Antibody Fv design against a fervidolysin-like prodomain protein

The target was a fervidolysin-like N-terminal prodomain domain-containing protein from the Parcubacteria group, and the sequence used may be a single domain of it. The site spanned helices, strands and loops, and mixed aromatic and aliphatic side chains with charged ones.

Target sequence: MPTPNGWVSGDVIIFFKKNISEERIKTIISEFWLQIVSSPESPGGMYWLEVPPGTEQEWISRLNNLAEVDQAYPNKYLEEQ

Starting antibody Fv: VH: EVQLQQSGPELVKPGASVKMSCKASGYTSTIHQYHWNKQSHGKSLEWIGYIIPLIDMTGYNHKFKGKATLTVDKSSSTAYMDVRTLTSEDSAVYYCGRPESDYFAYWGQGTTLTVSS VL: DVLMTQTPLSLPVSLGDQASISCRSSQTVLSKTGISLLEWYLQKPGQSPKLLIYKASNRASGVPDRFSGSGSGTDFTLKISRVEAEDLGVYYCFQGHQLPYTFGGGTKLEIK

Computed backbone of the complex, before any changes:
């Protein structure tokens, strides 16, 4: 269910730096007690994570501070213009 | 093997504060989180909150927001919980817990807090 | 908050009996991939809780195979096929899907 600003509830989109192994990435996510909804097929690709509903902004802010993380984003609706 | 050693029992007066500790040993602290649970005598467990040292993130059960404050000393791998403005309803055993993957794999032995006038 | 309701509150048994404990959540505890974020713990007197089952049906390391968990979404069951003396204590279910995380009220497994 989307948040008031169009974010999908419980979703975080995250990219890790290319030099971070898949094994290391899965360890990081597991140590944070987060669920992987979707993993990429290639290094540097998109992970779709599940966080507890209502915690998306805090998780995004904190994950963007990790050295292993390239960028974390909210999941938003695509809108046609 | 991970061990969580909690501080000893506390007997305190109403209105005071208490700070209890949970020291982790058995591996380096890099990407770990600590959870705290309360168990009043003869009752179920209540989840208080968590702290994740690496990213300096906390989350609280709304029932304990303003009552409990979670901190961590990364250099000593020790988590702390400060419980303020104590009443008899705060008398309980407090457990620290540490997830391994998807569940609470490790629990401290508990700290018994008694609030008595 | 997700309310976790356990039944029965007390379960008297004879050693060797099968025991069955129910846990019902007021809201789904399914992740987006259909995994029930539901755990079972046993607490013996004077001890910390000990994990038995995670993700509704997976036994934790060192837990005997007489323990089994089942259910999905909102209705969960813990079964003990042959109760032994070491199994006595209070069983708690726990949901880790939504904040605040919540425990059930407990089921005391005790001798008749």
């Amino acid at each position: 269910m989307p948040t008031p600003n169009g974010w999908v509830s419980g979703d975080v989109i995250i990219f890790f730096k290319k030099n971070i192994s898949e094994e290391r990435i899965k360890t990081i996510i597991s140590e944070f007690w987060l669920q992987i909804v979707s993993s990429p097929e290639s290094p540097g690709g998109m992970y779709w994570l599940e966080v507890p509903p209502g915690t998306e902004q805090e998780w995004i802010s904190r994950l963007n501070n990790l050295a292993e993380v390239d960028q974390a984003y909210p999941n938003k609706y695509l809108e046609e213009q | 093997e991970v061990q969580l050693q909690q501080s000893g029992p506390e007997l305190v007066k109403p209105g005071a504060s208490v700070k209890m500790s949970c020291k982790a040993s058995g591996y380096t602290s890099t990407i770990h989180q600590y959870h705290w649970n309360k168990q009043s005598h003869g009752k179920s467990l209540e989840w208080i909150g968590y702290i994740i040292p690496l990213i300096d993130m906390t989350g609280y059960n709304h029932k304990f927001k303003g009552k409990a404050t979670l901190t961590v000393d990364k250099s000593s791998s020790t988590a702390y919980m400060d419980v303020r403005t104590l009443t008899s309803e705060d008398s309980a055993v407090y457990y620290c817990g540490r997830p391994e993957s998807d569940y609470f794999a490790y629990w401290g032995q508990g700290t018994t807090l008694t609030v008595s006038s | 908050d997700v309310l976790m309701t356990q039944t029965p509150l007390s379960l008297p048994v004879s050693l060797g009996d099968q025991a069955s404990i129910s846990c019902r959540s007021s809201q789904t505890v399914l992740s987006k991939t259909g995994i029930s974020l539901l755990e079972w713990y046993l607490q013996k007197p004077g001890q910390s809780p000990k994990l038995l089952i995670y993700k509704a049906s997976n036994r934790a390391s060192g837990v005997p195979d007489r323990f089994s968990g089942s259910g999905s979404g909102t209705d969960f069951t813990l079964k003990i096929s042959r109760v032994e003396a070491e199994d006595l204590g209070v069983y708690y279910c726990f949901q880790g899907h939504q904040l605040p995380y919540t425990f059930g009220g407990g089921t005391k497994l005790e001798i008749k």

All structures were computed, and every effect on binding was judged from a prediction model's assessment of the interface rather than measured. Residues are numbered sequentially along each chain, without an antibody numbering scheme.

In the starting design, heavy-chain CDR-H1 met target Ile28, Glu31 and Phe32, while CDR-H2 covered target Phe32, Trp59, Arg62 and Leu66. Both antibody chains touched target Trp33, and light-chain CDR-L1 reached target Asp11, Val37 and Glu50.

Step 1 changed heavy-chain Tyr103 to Ile in CDR-H3. Predicted affinity stayed about the same, and the change was not kept. Both side chains only grazed target Trp33, which suggests that the aromatic ring had contributed little.

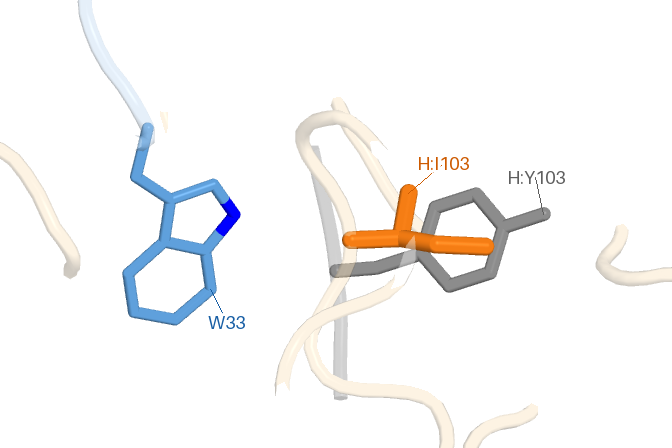
Heavy-chain Tyr103 to Ile beside target Trp33, with the old side chain in gray, the new one in orange and target residues in blue. The close-ups each come from a single predicted structure, whose polar contacts are dashed; the text counts only contacts that most of the models share.

Step 2 combined heavy-chain Pro99 to Val and heavy-chain Tyr103 to Lys, both in CDR-H3. The modelled interaction got stronger, and both changes were carried forward. Valine lay against target Trp33 as proline had, while lysine remained at its fringe. Heavy-chain Asp102 gained a hydrogen bond between its backbone and that of target Ser30, and light-chain Phe94 reached target Trp33, although light-chain Leu99 left target Pro52. Removing the rigid proline may have let the loop settle better, but neither change was tested alone.

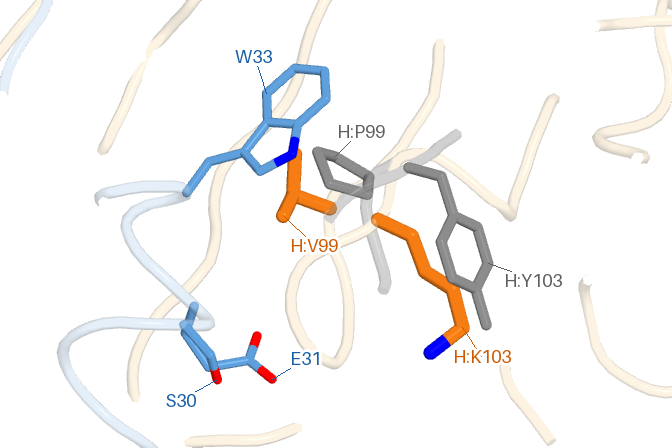
Heavy-chain Pro99 to Val and Tyr103 to Lys, with target Ser30, Glu31 and Trp33.

Step 3 changed heavy-chain Thr30 to Glu in CDR-H1, leaving predicted affinity essentially level with the best design so far. A hydrogen bond to target Arg24 became a salt bridge, but the new carboxylate also sat near target Glu68. Attraction and repulsion may have cancelled. Threonine stayed.

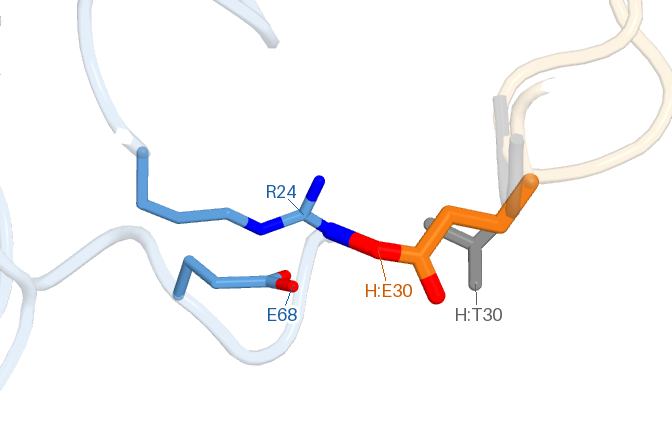
Heavy-chain Thr30 to Glu, with target Arg24 and Glu68.

In step 4, heavy-chain Met57 to Gly in CDR-H2 made the modelled interaction much weaker and was discarded. Methionine had stretched across target Glu58, Trp59 and Arg62, whereas glycine hardly reached the arginine. Heavy-chain Tyr50 and Thr58 formed new hydrogen bonds to target Arg62, but heavy-chain Thr30, Asp56 and Asp102 each lost a hydrogen bond to the target. The new contacts apparently could not replace a long nonpolar side chain, and glycine may also have loosened the loop.

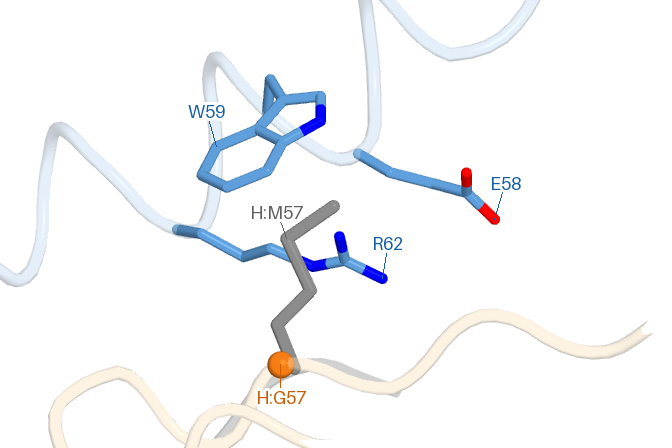
Heavy-chain Met57 to Gly, with target Glu58, Trp59 and Arg62.

Step 5 tried heavy-chain Ile31 to Met in CDR-H1. Predicted affinity decreased, so the change was dropped. Methionine kept the contacts with target Ile28, Glu31 and Phe32 and extended to Arg24. Heavy-chain His32 gained a hydrogen bond to target Glu31, but the bonds from heavy-chain Thr30 to target Arg24 and from heavy-chain Gln33 to the target Glu31 backbone disappeared. The longer side chain may have disturbed its neighbours.

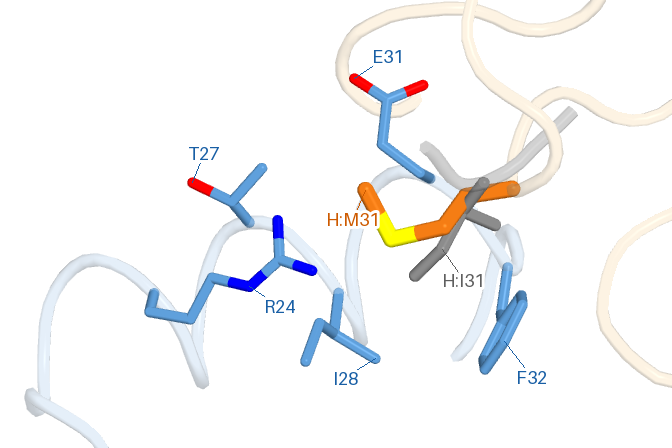
Heavy-chain Ile31 to Met, with target Arg24, Ile28, Glu31 and Phe32.

Step 6 changed light-chain Lys32 to Ile in CDR-L1, and predicted affinity decreased sharply. Isoleucine still touched target Val37 and Glu50 and kept the backbone hydrogen bond to the latter. However, it lost the salt bridge to target Asp11, the hydrogen bond to the target Ser9 backbone and the contact with target Gly10. The charged tip of lysine probably supplied much of this position's value, and lysine was retained.

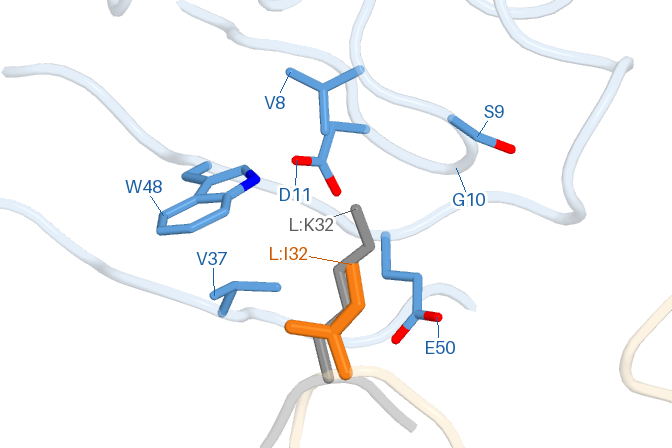
Light-chain Lys32 to Ile, with target Ser9, Gly10, Asp11, Val37 and Glu50.

With light-chain Leu99 to Ser in CDR-L3, step 7 gave a far weaker modelled interaction and was not kept. Leucine had rested against target Thr55 in the best design so far, while serine only brushed target Pro52. Light-chain Lys32 also lost contact with target Gly10. A small polar side chain seemingly could not fill the space that leucine had covered.

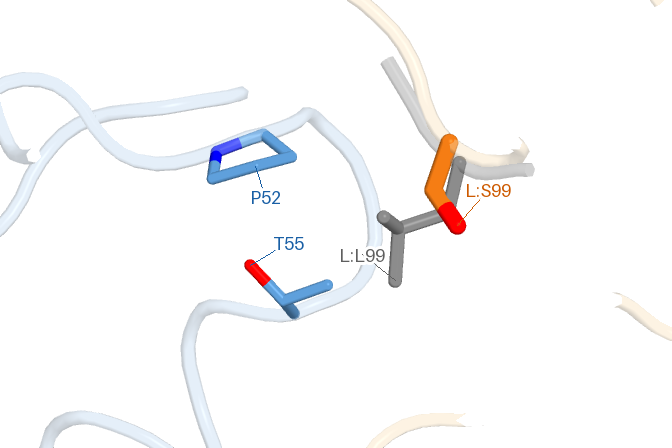
Light-chain Leu99 to Ser, with target Pro52 and Thr55.

Step 8 changed heavy-chain Asp102 to Leu in CDR-H3. A large decrease in predicted affinity followed, and aspartate stayed. It had sat against target Ser30 and made backbone hydrogen bonds to target Ser30 and Trp33, whereas leucine simply leaned on the tryptophan. Heavy-chain Thr30 also lost its bond to target Arg24, and light-chain Leu37 left target Gln35. Since the bonds at position 102 came from the backbone, aspartate may have helped by supporting the loop's shape.

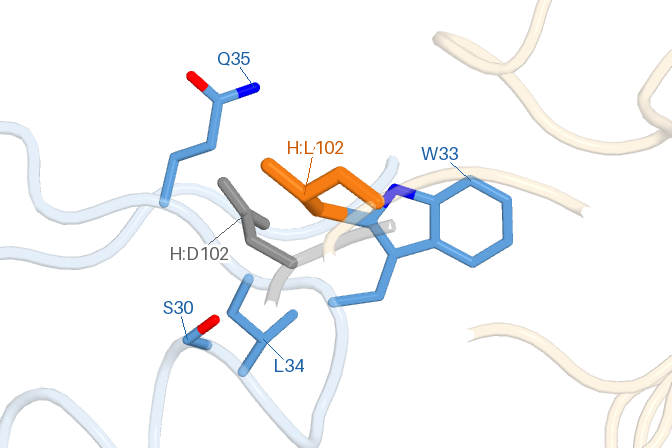
Heavy-chain Asp102 to Leu, with target Ser30, Trp33, Leu34 and Gln35.

Step 9 paired heavy-chain His35 to Trp in CDR-H1 with heavy-chain Leu54 to Phe in CDR-H2. The modelled interaction got much weaker, and neither was kept. Tryptophan preserved the contact with target Trp33, and phenylalanine reached target Phe32 as well as Leu66. However, heavy-chain Phe104 and light-chain Phe94 both came away from target Trp33. Crowding around that ring is plausible, although the effects of the two changes could not be separated.

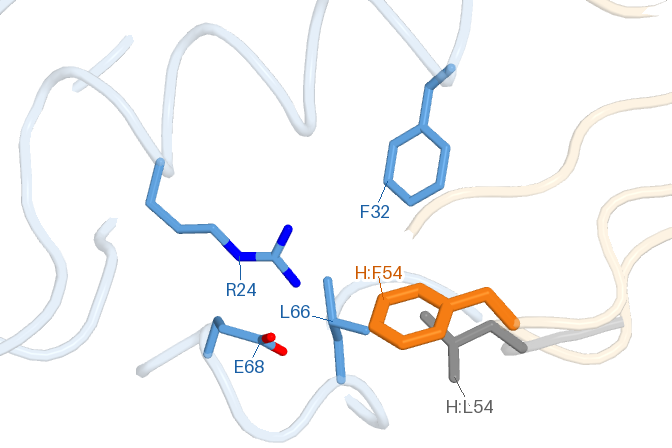
Heavy-chain Leu54 to Phe, with target Arg24, Phe32, Leu66 and Glu68.

In step 10, heavy-chain Asp56 to Phe in CDR-H2 decreased predicted affinity and was dropped. Both residues made the same backbone hydrogen bond to target Arg62, so the contacts did not explain the result. Losing a negative charge near the arginine is one possible cause.

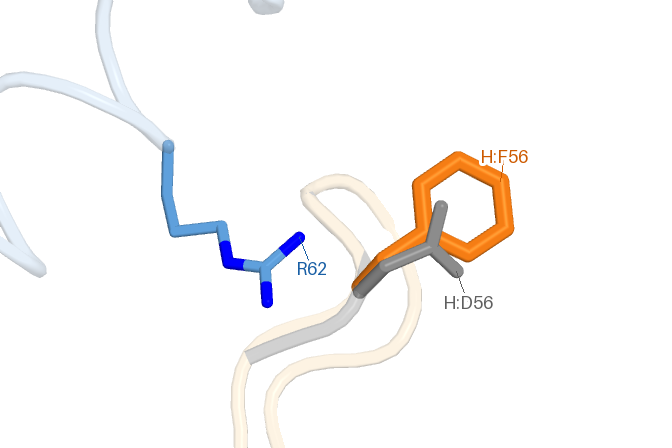
Heavy-chain Asp56 to Phe beside target Arg62.

Step 11 tried heavy-chain Ile31 to Val in CDR-H1. Predicted affinity increased, and this became the best design so far. Valine, one carbon smaller, stayed against target Glu31 and Phe32 but no longer reached Ile28. Together with the methionine result, this suggests that a compact side chain let the loop sit more comfortably on the helix, even though it touched less of the target itself.

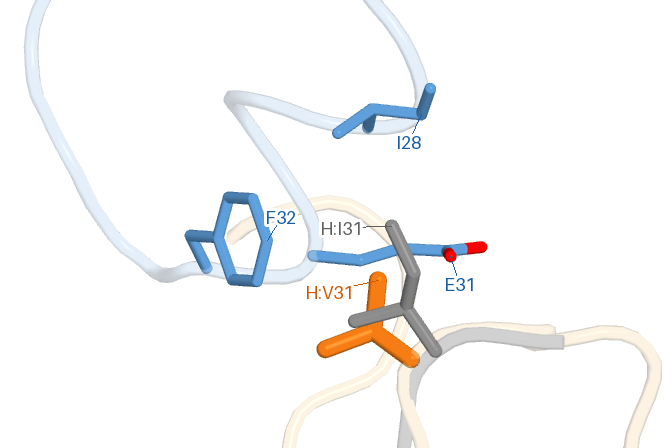
Heavy-chain Ile31 to Val, with target Ile28, Glu31 and Phe32.

Step 12 combined heavy-chain Tyr50 to Asp in CDR-H2 with heavy-chain Asp102 to Arg in CDR-H3. Predicted affinity decreased greatly, and both were discarded. Beforehand, the tyrosine had only skimmed target Trp59, while the aspartate had made its backbone bonds to target Ser30 and Trp33. The variant could not be placed reliably on the target, so its contacts were unknown, and neither change could be singled out.

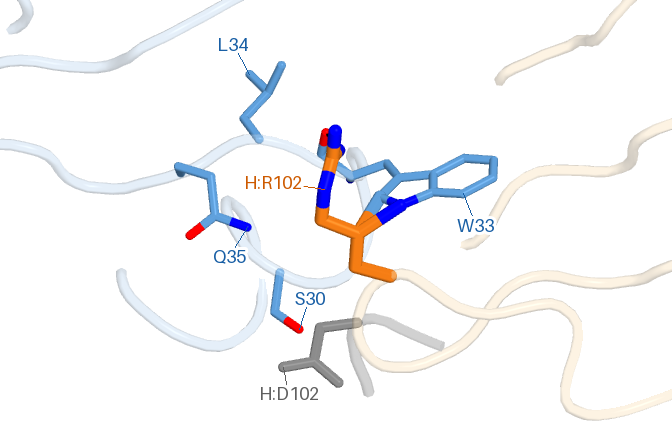
Heavy-chain Asp102 to Arg, with target Ser30, Trp33, Leu34 and Gln35.

Step 13 changed heavy-chain Glu100 to His in CDR-H3, and the modelled interaction got weaker. Glutamate had been close to the like charge of target Glu31, and histidine replaced that pairing with a hydrogen bond. Heavy-chain Ser101 gained a backbone bond to the same target residue, while heavy-chain Thr30 lost one. These seemingly favorable contacts did not account for the outcome. Glutamate was retained.

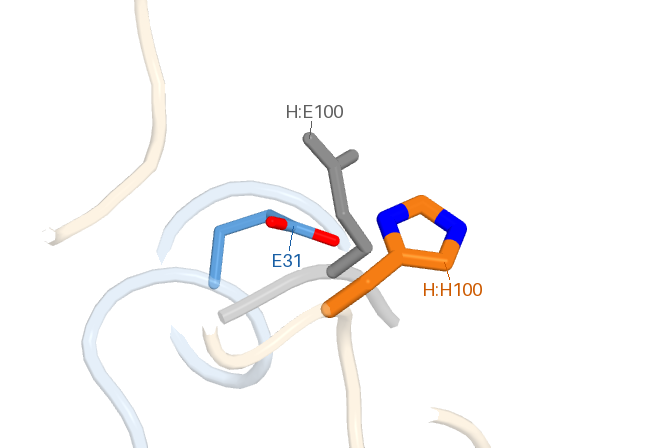
Heavy-chain Glu100 to His beside target Glu31.

In step 14, heavy-chain Ser101 to Asp in CDR-H3 left predicted affinity roughly unchanged and was not adopted. Serine had made only glancing contact with target Ser30 and Glu31, and aspartate did so with Ser30 alone. The side chain was probably too peripheral for the added charge to matter.

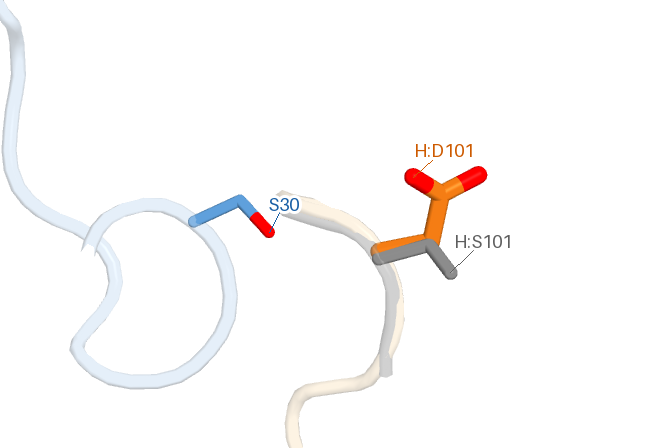
Heavy-chain Ser101 to Asp beside target Ser30.

Step 15 changed heavy-chain Asp102 to Tyr. The modelled interaction became far weaker, so aspartate remained. Tyrosine spread over target Ser30, Trp33 and Gln35 and hydrogen bonded to the target Leu34 backbone, but the original backbone bonds were gone. Heavy-chain Phe104 left target Trp33, and heavy-chain Ser29 and Thr30 lost contacts with target Glu31. As with leucine, a bulkier residue seems to have gained surface contact at the expense of loop placement.

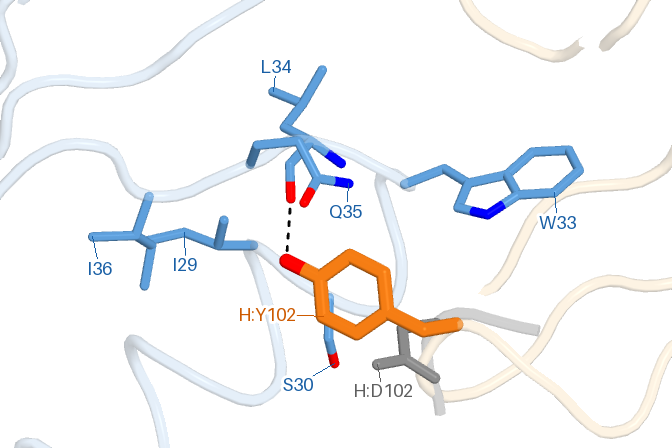
Heavy-chain Asp102 to Tyr, with target Ser30, Trp33, Leu34 and Gln35.

Step 16 paired heavy-chain Val99 to Leu in CDR-H3 with light-chain Lys32 to Arg in CDR-L1. Predicted affinity decreased steeply, and the pair was dropped. Leucine still met target Trp33. Arginine kept the polar bonds to target Ser9, Asp11 and Glu50 but lost lysine's close fit against Gly10, Val37 and Glu50. Heavy-chain Ser29 and Thr30 also lost hydrogen bonds to target Glu31 and Arg24, respectively. Either larger side chain, or both, may have shifted the interface despite the conserved chemistry.

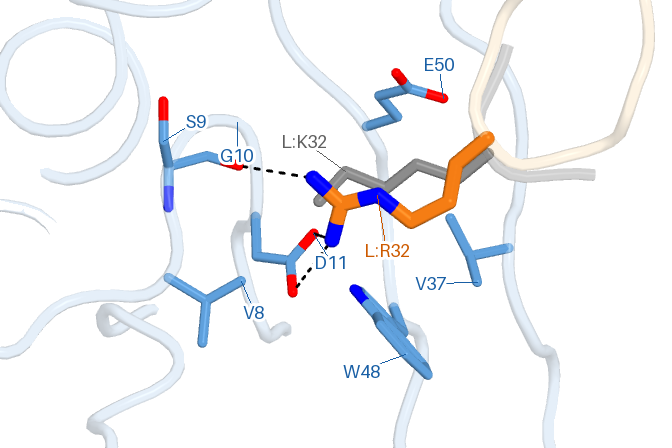
Light-chain Lys32 to Arg, with target Ser9, Gly10, Asp11, Val37 and Glu50.

Step 17 changed light-chain Gly96 to Tyr in CDR-L3. The modelled interaction got stronger, and the change was kept. Glycine had made no consistent contact with the target, whereas tyrosine lay against target Trp33. The ring probably filled free space beside the tryptophan without displacing the other residues around it.

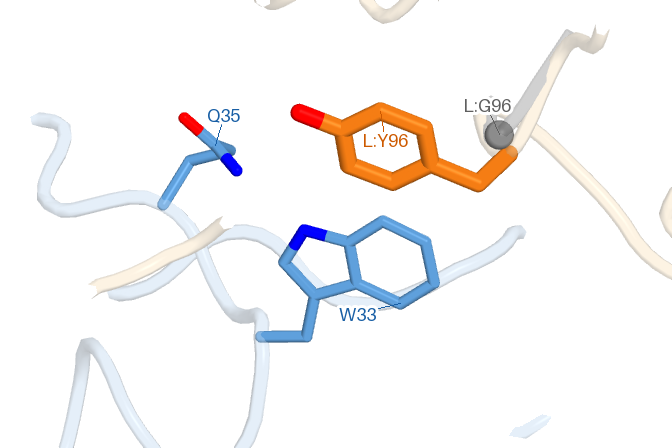
Light-chain Gly96 to Tyr, with target Trp33 and Gln35.

The best design overall came from step 17 and carried heavy-chain Ile31 to Val, Pro99 to Val and Tyr103 to Lys, together with light-chain Gly96 to Tyr. Its predicted affinity was far higher than at the start, and its interface was modelled with confidence.

Final antibody Fv: VH: EVQLQQSGPELVKPGASVKMSCKASGYTSTVHQYHWNKQSHGKSLEWIGYIIPLIDMTGYNHKFKGKATLTVDKSSSTAYMDVRTLTSEDSAVYYCGRVESDKFAYWGQGTTLTVSS VL: DVLMTQTPLSLPVSLGDQASISCRSSQTVLSKTGISLLEWYLQKPGQSPKLLIYKASNRASGVPDRFSGSGSGTDFTLKISRVEAEDLGVYYCFQYHQLPYTFGGGTKLEIK

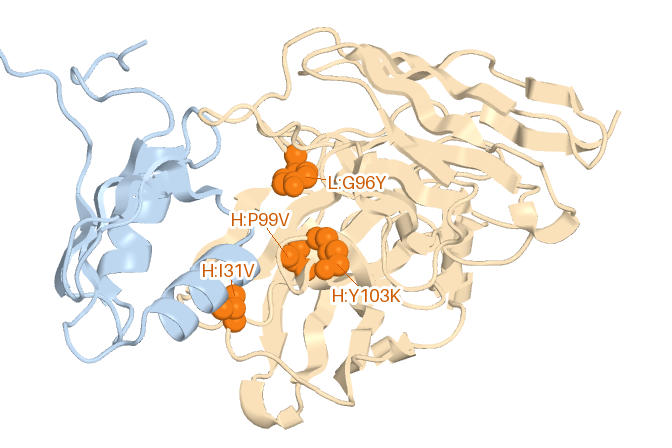
The final complex, with the target in pale blue, the antibody in pale orange and the side chains that differ from the start as orange spheres.

The predictions favored surrounding target Trp33 with rings and compact nonpolar side chains, here heavy-chain His35, Val99 and Phe104 and light-chain Phe94, Tyr96 and Tyr101. They also favored nonpolar cover from heavy-chain Met57 over target Glu58, Trp59 and Arg62, and from light-chain Leu99 at target Thr55. The preferred polar anchors were light-chain Lys32, paired with target Asp11, and heavy-chain Asp102, with its backbone bonded to target Ser30 and Trp33. A small branched residue suited heavy-chain position 31, and acidic residues at heavy-chain 56 and 100 fared better than the replacements tried.

On these predictions, a binder should avoid trimming heavy-chain Met57 or light-chain Leu99 to very small residues, removing the charge of light-chain Lys32, or placing bulk at heavy-chain 102. Paired enlargements of residues already touching the target also fared poorly. Added size was most clearly favored where a glycine had left room beside target Trp33.